The target is a DUF424 domain-containing protein from Sulfolobaceae: MDVIVKVLHKEDNVFVNVCETELLGKKFRENGLLLDVNLEFYEGDPMELDAALSMVNQATVMSLVGNRLVDEAIKRGIVHKNSTLKVAGVAFAQVYNL

The starting binder is a 121-residue nanobody: EVQLLESGGGLVQPGGSLRLSCAASGFSIGDNNMSWVRQAPGKGPEWVSGIDSILGVTYYAASVKGRFTISRDNSKNTLYLQMNSLRAEDTAVYYCARSYTVGPSLYSEPRGQGTLVTVSS

Here is the predicted structure of the unmutated complex.
Amino acid sequence: MDVIVKVLHKEDNVFVNVCETELLGKKFRENGLLLDVNLEFYEGDPMELDAALSMVNQATVMSLVGNRLVDEAIKRGIVHKNSTLKVAGVAFAQVYNL
Amino acid sequence: EVQLLESGGGLVQPGGSLRLSCAASGFSIGDNNMSWVRQAPGKGPEWVSGIDSILGVTYYAASVKGRFTISRDNSKNTLYLQMNSLRAEDTAVYYCARSYTVGPSLYSEPRGQGTLVTVSS
């Protein structure tokens, strides 16, 4: 499976946290920023990348960690290229569906 | 210039309570995701709690959930952490930080002095 997906429900909000499988539990540091792929918020179900990104319409907030995952999200118009960040070579993006 | 000033720490017995404050200047806490991060002696930073600027949703690490409450007062540009039922394991220097995400994923490393919480008999 390409990615790990964790779904969290808080009040009326649905949070879908997606990371590339090999990144789970890792920390990345660069320029005073910490990218923490924390197990508590990312450890979930294995899933194919395409299936995970199709969940965007179900999410109030979707978080994406990983270069392949973020690149594909940009191609699909799910996130804007200018709204992404990189920390130590690892891409991160977050989308709000309000 | 962006500054964060933590206060409210101290020495407290197990089971006690403290309320931490984080006064922000140079930016609006109401427009930013904010977190509390702690660092025990000899350990790396541990994310404790966060609050989302857009949705106002609060998040907690499992180790503190049910005992700690994050809140903010936008008119005072101040973030708070109410800590109840304190344990020895909560002993740490506490920092506030701007977060770039909902949840613990991406935040600025602590740069202020922090405020020391010591839980000891």

Residues are numbered sequentially along each chain, not by an antibody scheme. All structures and binding outcomes here are computed predictions, not measurements.

The site consists mostly of target strands. The binder's CDR3 pairs backbone to backbone with target Gly32, Leu34 and Asp36, while its side chains reach Leu33, Leu85 and Phe92. CDR2 covers target Lys10, Phe15 and Tyr96, and the framework meets a target helix at Glu40 and Phe41.

With glycine in place of Pro104, in CDR3, predicted binding moves upward from the start. The proline rests against target Asn38 and Phe41, whereas glycine only grazes Asp36 and Asn38. Nearby contacts rearrange: some lapse, but binder Tyr100 reaches target Leu85 and binder Leu106 reaches target Phe92. A freer backbone may let the loop settle better, and the substitution is kept.

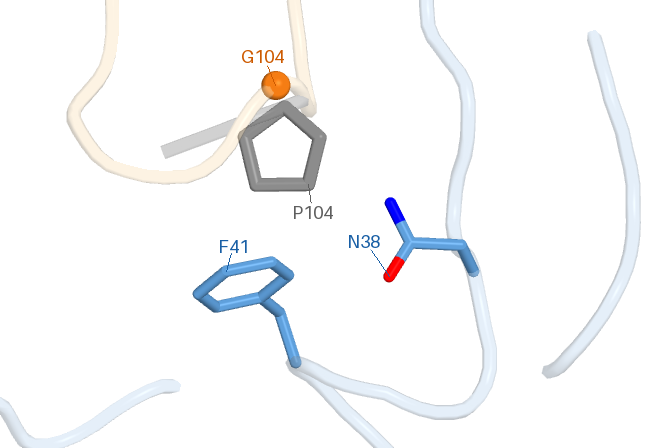
Glycine in place of Pro104 beside target Asn38 and Phe41, with the old side chain gray, the new residue orange and target residues blue. In every panel, a dashed line is a polar contact in that particular model; the text goes by what most predictions agree on, which may be fewer bonds.

For binding to the target, serine in place of Thr101 is predicted to be highly beneficial. Both residues lie against target Phe92, but with serine, binder Val102 regains its packing on target Gln94, as does binder Leu106 on target Leu85. Losing threonine's methyl group plausibly relieves crowding. Ser101 is carried forward with Gly104.

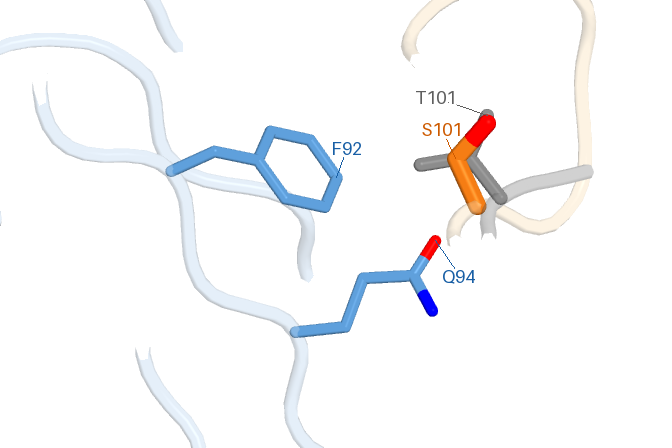
Serine in place of Thr101, with target Phe92 and Gln94.

With isoleucine in place of Tyr100, glycine in place of Ser105 and phenylalanine in place of Leu106, modelled binding weakens sharply. Ile100 leaves target Leu33 for Phe92 and Gln94, and Gly105 loses the hydrogen bond and packing with target Tyr42. Phe106 spreads over more of the target's hydrophobic surface, yet that does not rescue the combination, which is dropped.

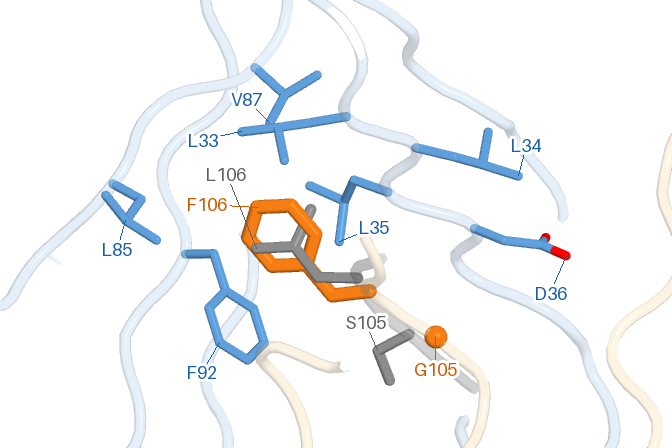
Phenylalanine in place of Leu106 and glycine in place of Ser105, near target Leu35, Asp36, Leu85 and Phe92.

According to the model, tyrosine in place of Thr58 likely has little effect on binding. This CDR2 position goes from brushing target Lys10 to hydrogen bonding with it through the backbone, which requires no particular side chain. Thr58 stays.

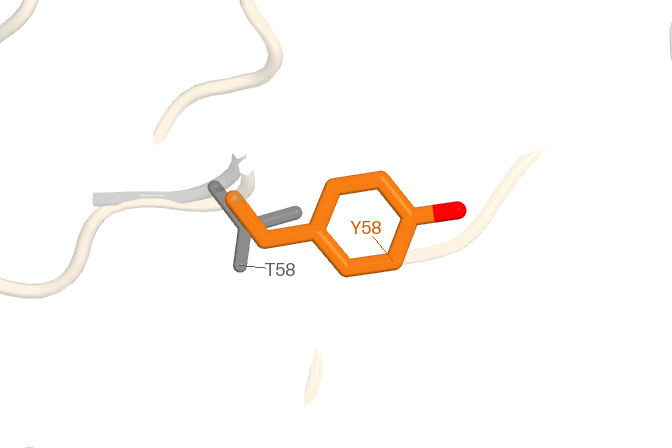
Tyrosine in place of Thr58, with no target residue close enough to draw.

Owing to leucine in place of Asn33, methionine in place of Leu55 and lysine in place of Gly103, the predicted complex weakens greatly. In the best design so far, Leu55 sits on target Phe15, Thr60 and Tyr96, while the other two hardly meet the target. The variant cannot be placed reliably, so contacts cannot identify the cause, and it is set aside.

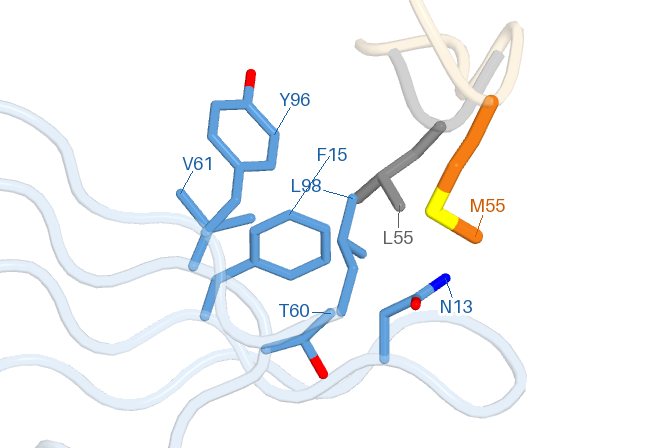
Methionine in place of Leu55, laid onto the earlier pose near target Phe15, Thr60 and Tyr96.

Consider valine in place of Gly103, which tends to leave computed binding alone. Valine leans on target Phe41, and binder Gly104 gains a backbone hydrogen bond to target Asn38. There appears to be room for a small hydrophobic group but no clear reward, so Gly103 remains.

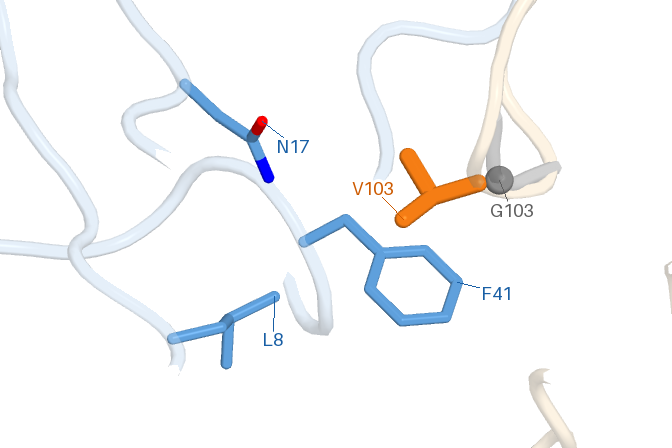
Valine in place of Gly103, with target Leu8, Asn17 and Phe41.

With tyrosine in place of both Asp52 and Thr58, and histidine in place of Glu109, predicted binding falls far below the best design so far. No dependable pose emerges. Asp52 had hydrogen bonded to target Tyr96, and Glu109 had formed a salt bridge with target Arg29. Since Tyr58 alone is tolerated, replacing one or both acidic residues is the likelier cause.

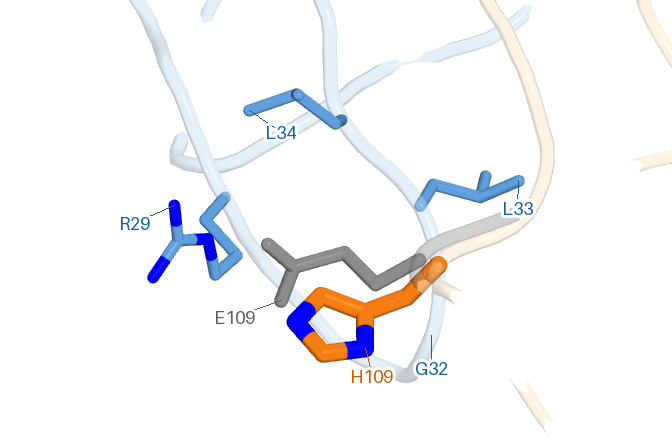
Histidine in place of Glu109, with target Arg29, Gly32, Leu33 and Leu34.

For binding, glycine in place of Leu55 is predicted to be harmful. Glycine has no side chain to cover target Phe15, Thr60 and Tyr96, and binder Asp52 and Ile54 also lose their hold on that tyrosine. New contacts elsewhere do not compensate, suggesting that the leucine helps seat CDR2.

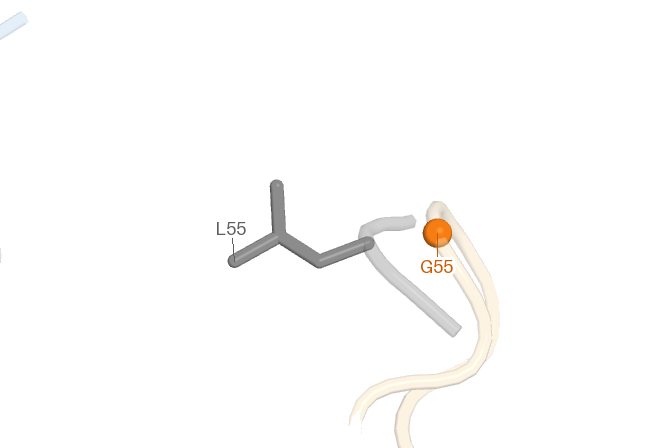
Glycine in place of Leu55, with the old binder laid onto the new pose and no target residue near enough to draw.

With asparagine in place of Tyr100, expected binding weakens greatly. The tyrosine spans target Leu33 and Leu85, while the short polar amide only skims Leu33. Binder Leu106 also slips off target Leu85. This nonpolar patch seems to need a broad side chain, and Tyr100 is retained.

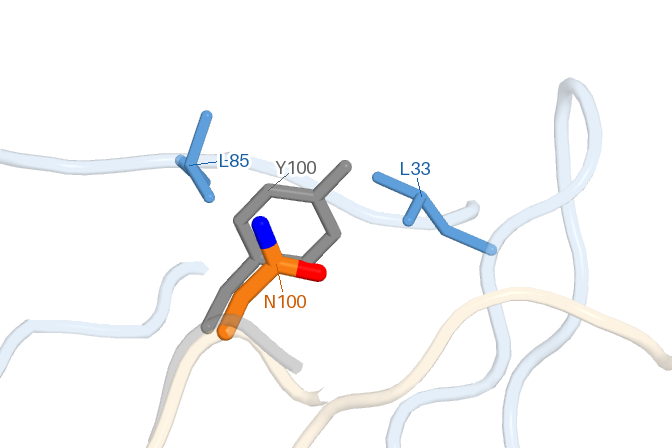
Asparagine in place of Tyr100, with target Leu33 and Leu85.

From what the model says, combining leucine in place of Tyr100, threonine in place of Ser101 and glycine in place of Ser105 likely diminishes binding severely. Leu100 keeps target Leu33 but misses Leu85, and Gly105 gives up target Tyr42, although binder Gly104 now bonds to it. Thr101 undoes an earlier gain, so all three may contribute.

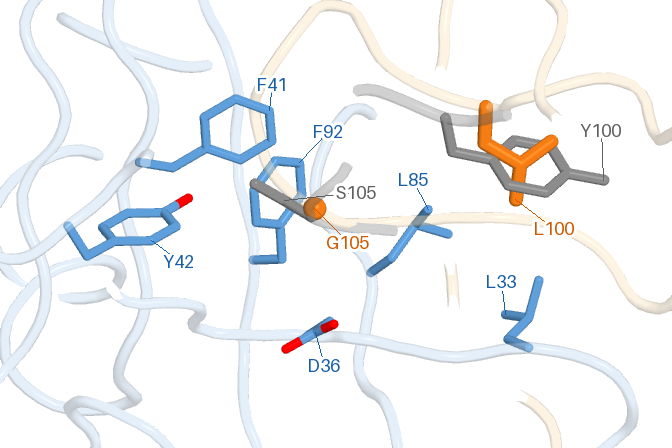
Glycine in place of Ser105 and leucine in place of Tyr100, near target Leu33, Asp36, Tyr42 and Leu85.

Owing to valine in place of Ile54 and asparagine in place of both Leu55 and Tyr107, the modelled complex becomes much weaker. The two CDR2 positions lose their packing around target Tyr96, and the pose shifts. Asn107 keeps the backbone pairing with target Leu34 but no longer packs against it. Lost hydrophobic surface is a reasonable explanation, though each substitution's share is unknown.

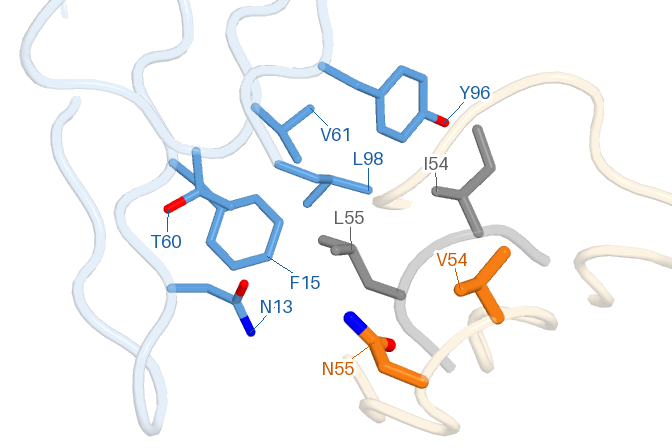
Asparagine in place of Leu55 and valine in place of Ile54, near target Asn13, Phe15, Thr60 and Tyr96.

Consider aspartate in place of Glu109, which tends to worsen predicted binding. The salt bridge to target Arg29 and the backbone bond to Gly32 survive, but packing against target Arg29 and Leu34 is lost. Glutamate's extra methylene apparently supplies something that charge alone does not.

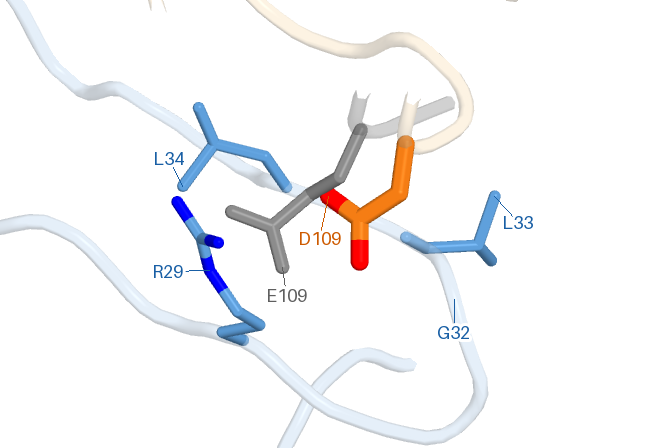
Aspartate in place of Glu109, with target Arg29, Gly32, Leu33 and Leu34.

Per the model, binding with histidine in place of Ser105 moves downward from the best design so far. Histidine preserves the hydrogen bonds to target Asp36 and Tyr42 and adds contact with Phe41 and Phe92. However, binder Asp52 loses its bond to target Tyr96, and binder Val102 leaves target Val61. The ring may fit locally at a cost to the wider interface.

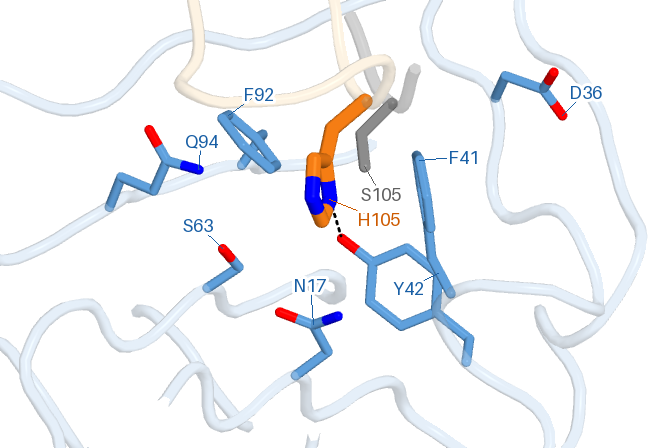
Histidine in place of Ser105, near target Asp36, Phe41, Tyr42 and Phe92.

For binding to the target, glutamate in place of Val57, histidine in place of Ser101 and aspartate in place of Leu106 are together computed to be very harmful. The variant has no trustworthy pose to inspect. A charge where Leu106 met target Leu35, Leu85 and Phe92 is a plausible liability, as is bulk at binder position 101, but neither is isolated.

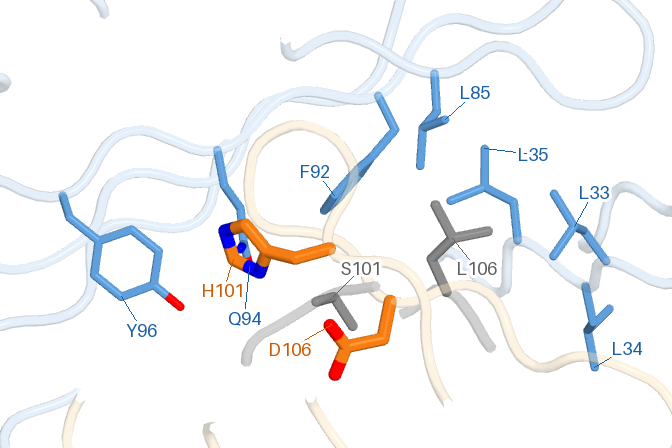
Aspartate in place of Leu106 and histidine in place of Ser101, laid onto the earlier pose near target Leu35, Leu85 and Phe92.

With leucine in place of Ile29, isoleucine in place of Val57 and phenylalanine in place of Tyr59, predicted binding improves. Ile57 keeps target Lys10 and extends to Phe15, while Phe59 holds target Phe15 and trades Lys10 for Phe41. Leu29, in CDR1, makes no lasting contact. Better nonpolar cover of the target's aromatic rings may explain the gain, but the credit belongs to the set, and all three are carried forward.

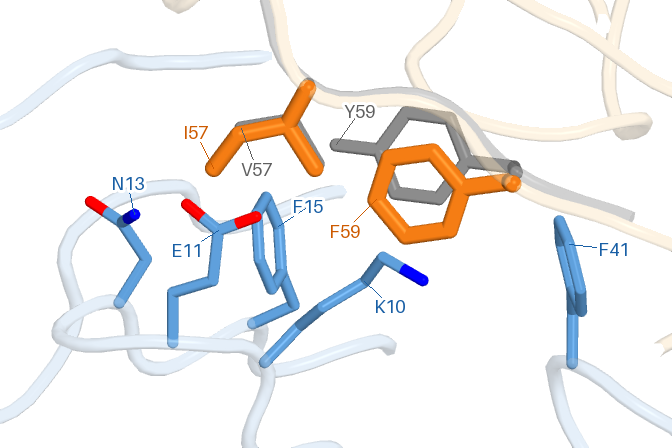
Isoleucine in place of Val57 and phenylalanine in place of Tyr59, near target Lys10, Phe15 and Phe41.

According to the model, leucine in place of Ser105 likely diminishes binding. Leucine touches target Leu35, Val37, Tyr42, Val65 and Phe92, but cannot hydrogen bond to Tyr42. As with histidine, binder Val102 loses target Val61, which points to size as the shared difficulty. Ser105 stays.

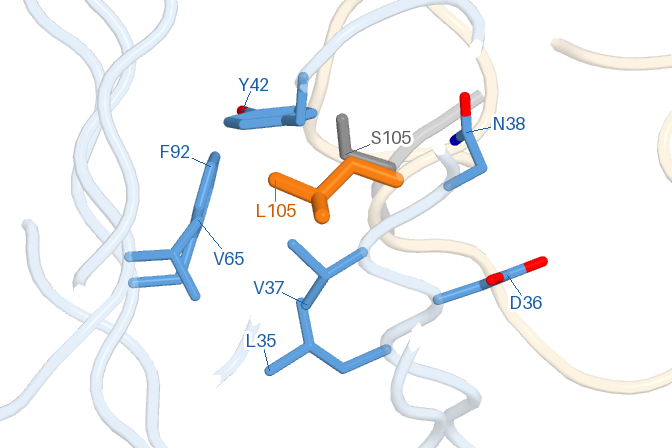
Leucine in place of Ser105, near target Leu35, Val37, Tyr42, Val65 and Phe92.

Owing to lysine in place of Ile54, valine in place of Ile57 and tyrosine in place of Phe59, the predicted complex weakens greatly. Two of these reverse adopted substitutions, and Val57 again falls short of target Phe15. Lys54 still lies on target Tyr96, but binder Asp52 no longer packs there. These modest contact changes do not fully explain so large a drop.

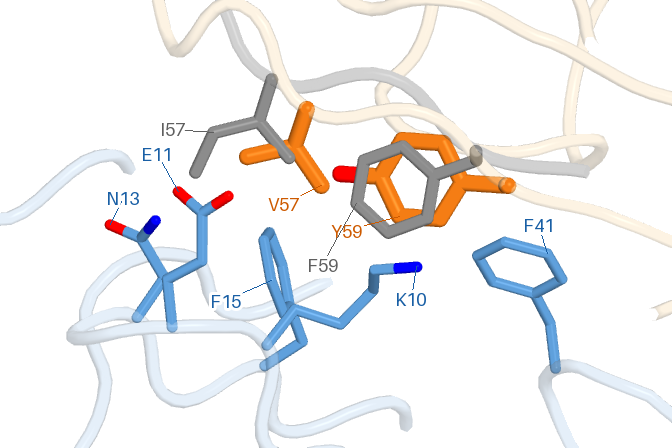
Valine in place of Ile57 and tyrosine in place of Phe59, near target Lys10, Phe15 and Phe41.

The best design overall carries Leu29, Ile57, Phe59, Ser101 and Gly104. Its interface is confidently modelled, and it is predicted to bind far better than the start.

Its sequence is: EVQLLESGGGLVQPGGSLRLSCAASGFSLGDNNMSWVRQAPGKGPEWVSGIDSILGITFYAASVKGRFTISRDNSKNTLYLQMNSLRAEDTAVYYCARSYSVGGSLYSEPRGQGTLVTVSS

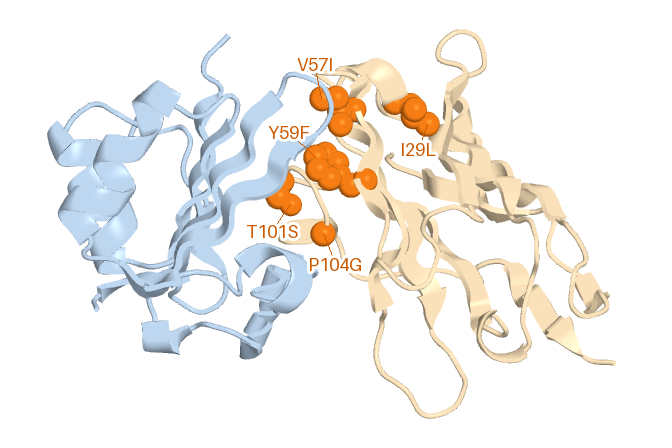
The final complex, with the target pale blue, the binder pale orange and side chains that differ from the start as orange spheres.

The predictions favor a binder whose CDR3 pairs with the target backbone through positions 105, 107 and 109 and stays compact at Ser101, Gly104 and Ser105, the last hydrogen bonding to target Tyr42. Around these, binder Tyr100, Val102 and Leu106 cover hydrophobic target surface, and Glu109 offers both charge and reach to target Arg29. In CDR2, they favor nonpolar Ile54, Leu55, Ile57 and Phe59 over target Phe15, Phe41 and Tyr96, with binder Asp52 bonding to that tyrosine, although only Leu55 is tested alone. They argue against cutting back binder positions 55, 100 or 109 and against enlarging 101 or 105, and, less certainly, against charge at the hydrophobic contacts. Added contacts are no guarantee of better predicted binding, especially when they loosen contacts already in place.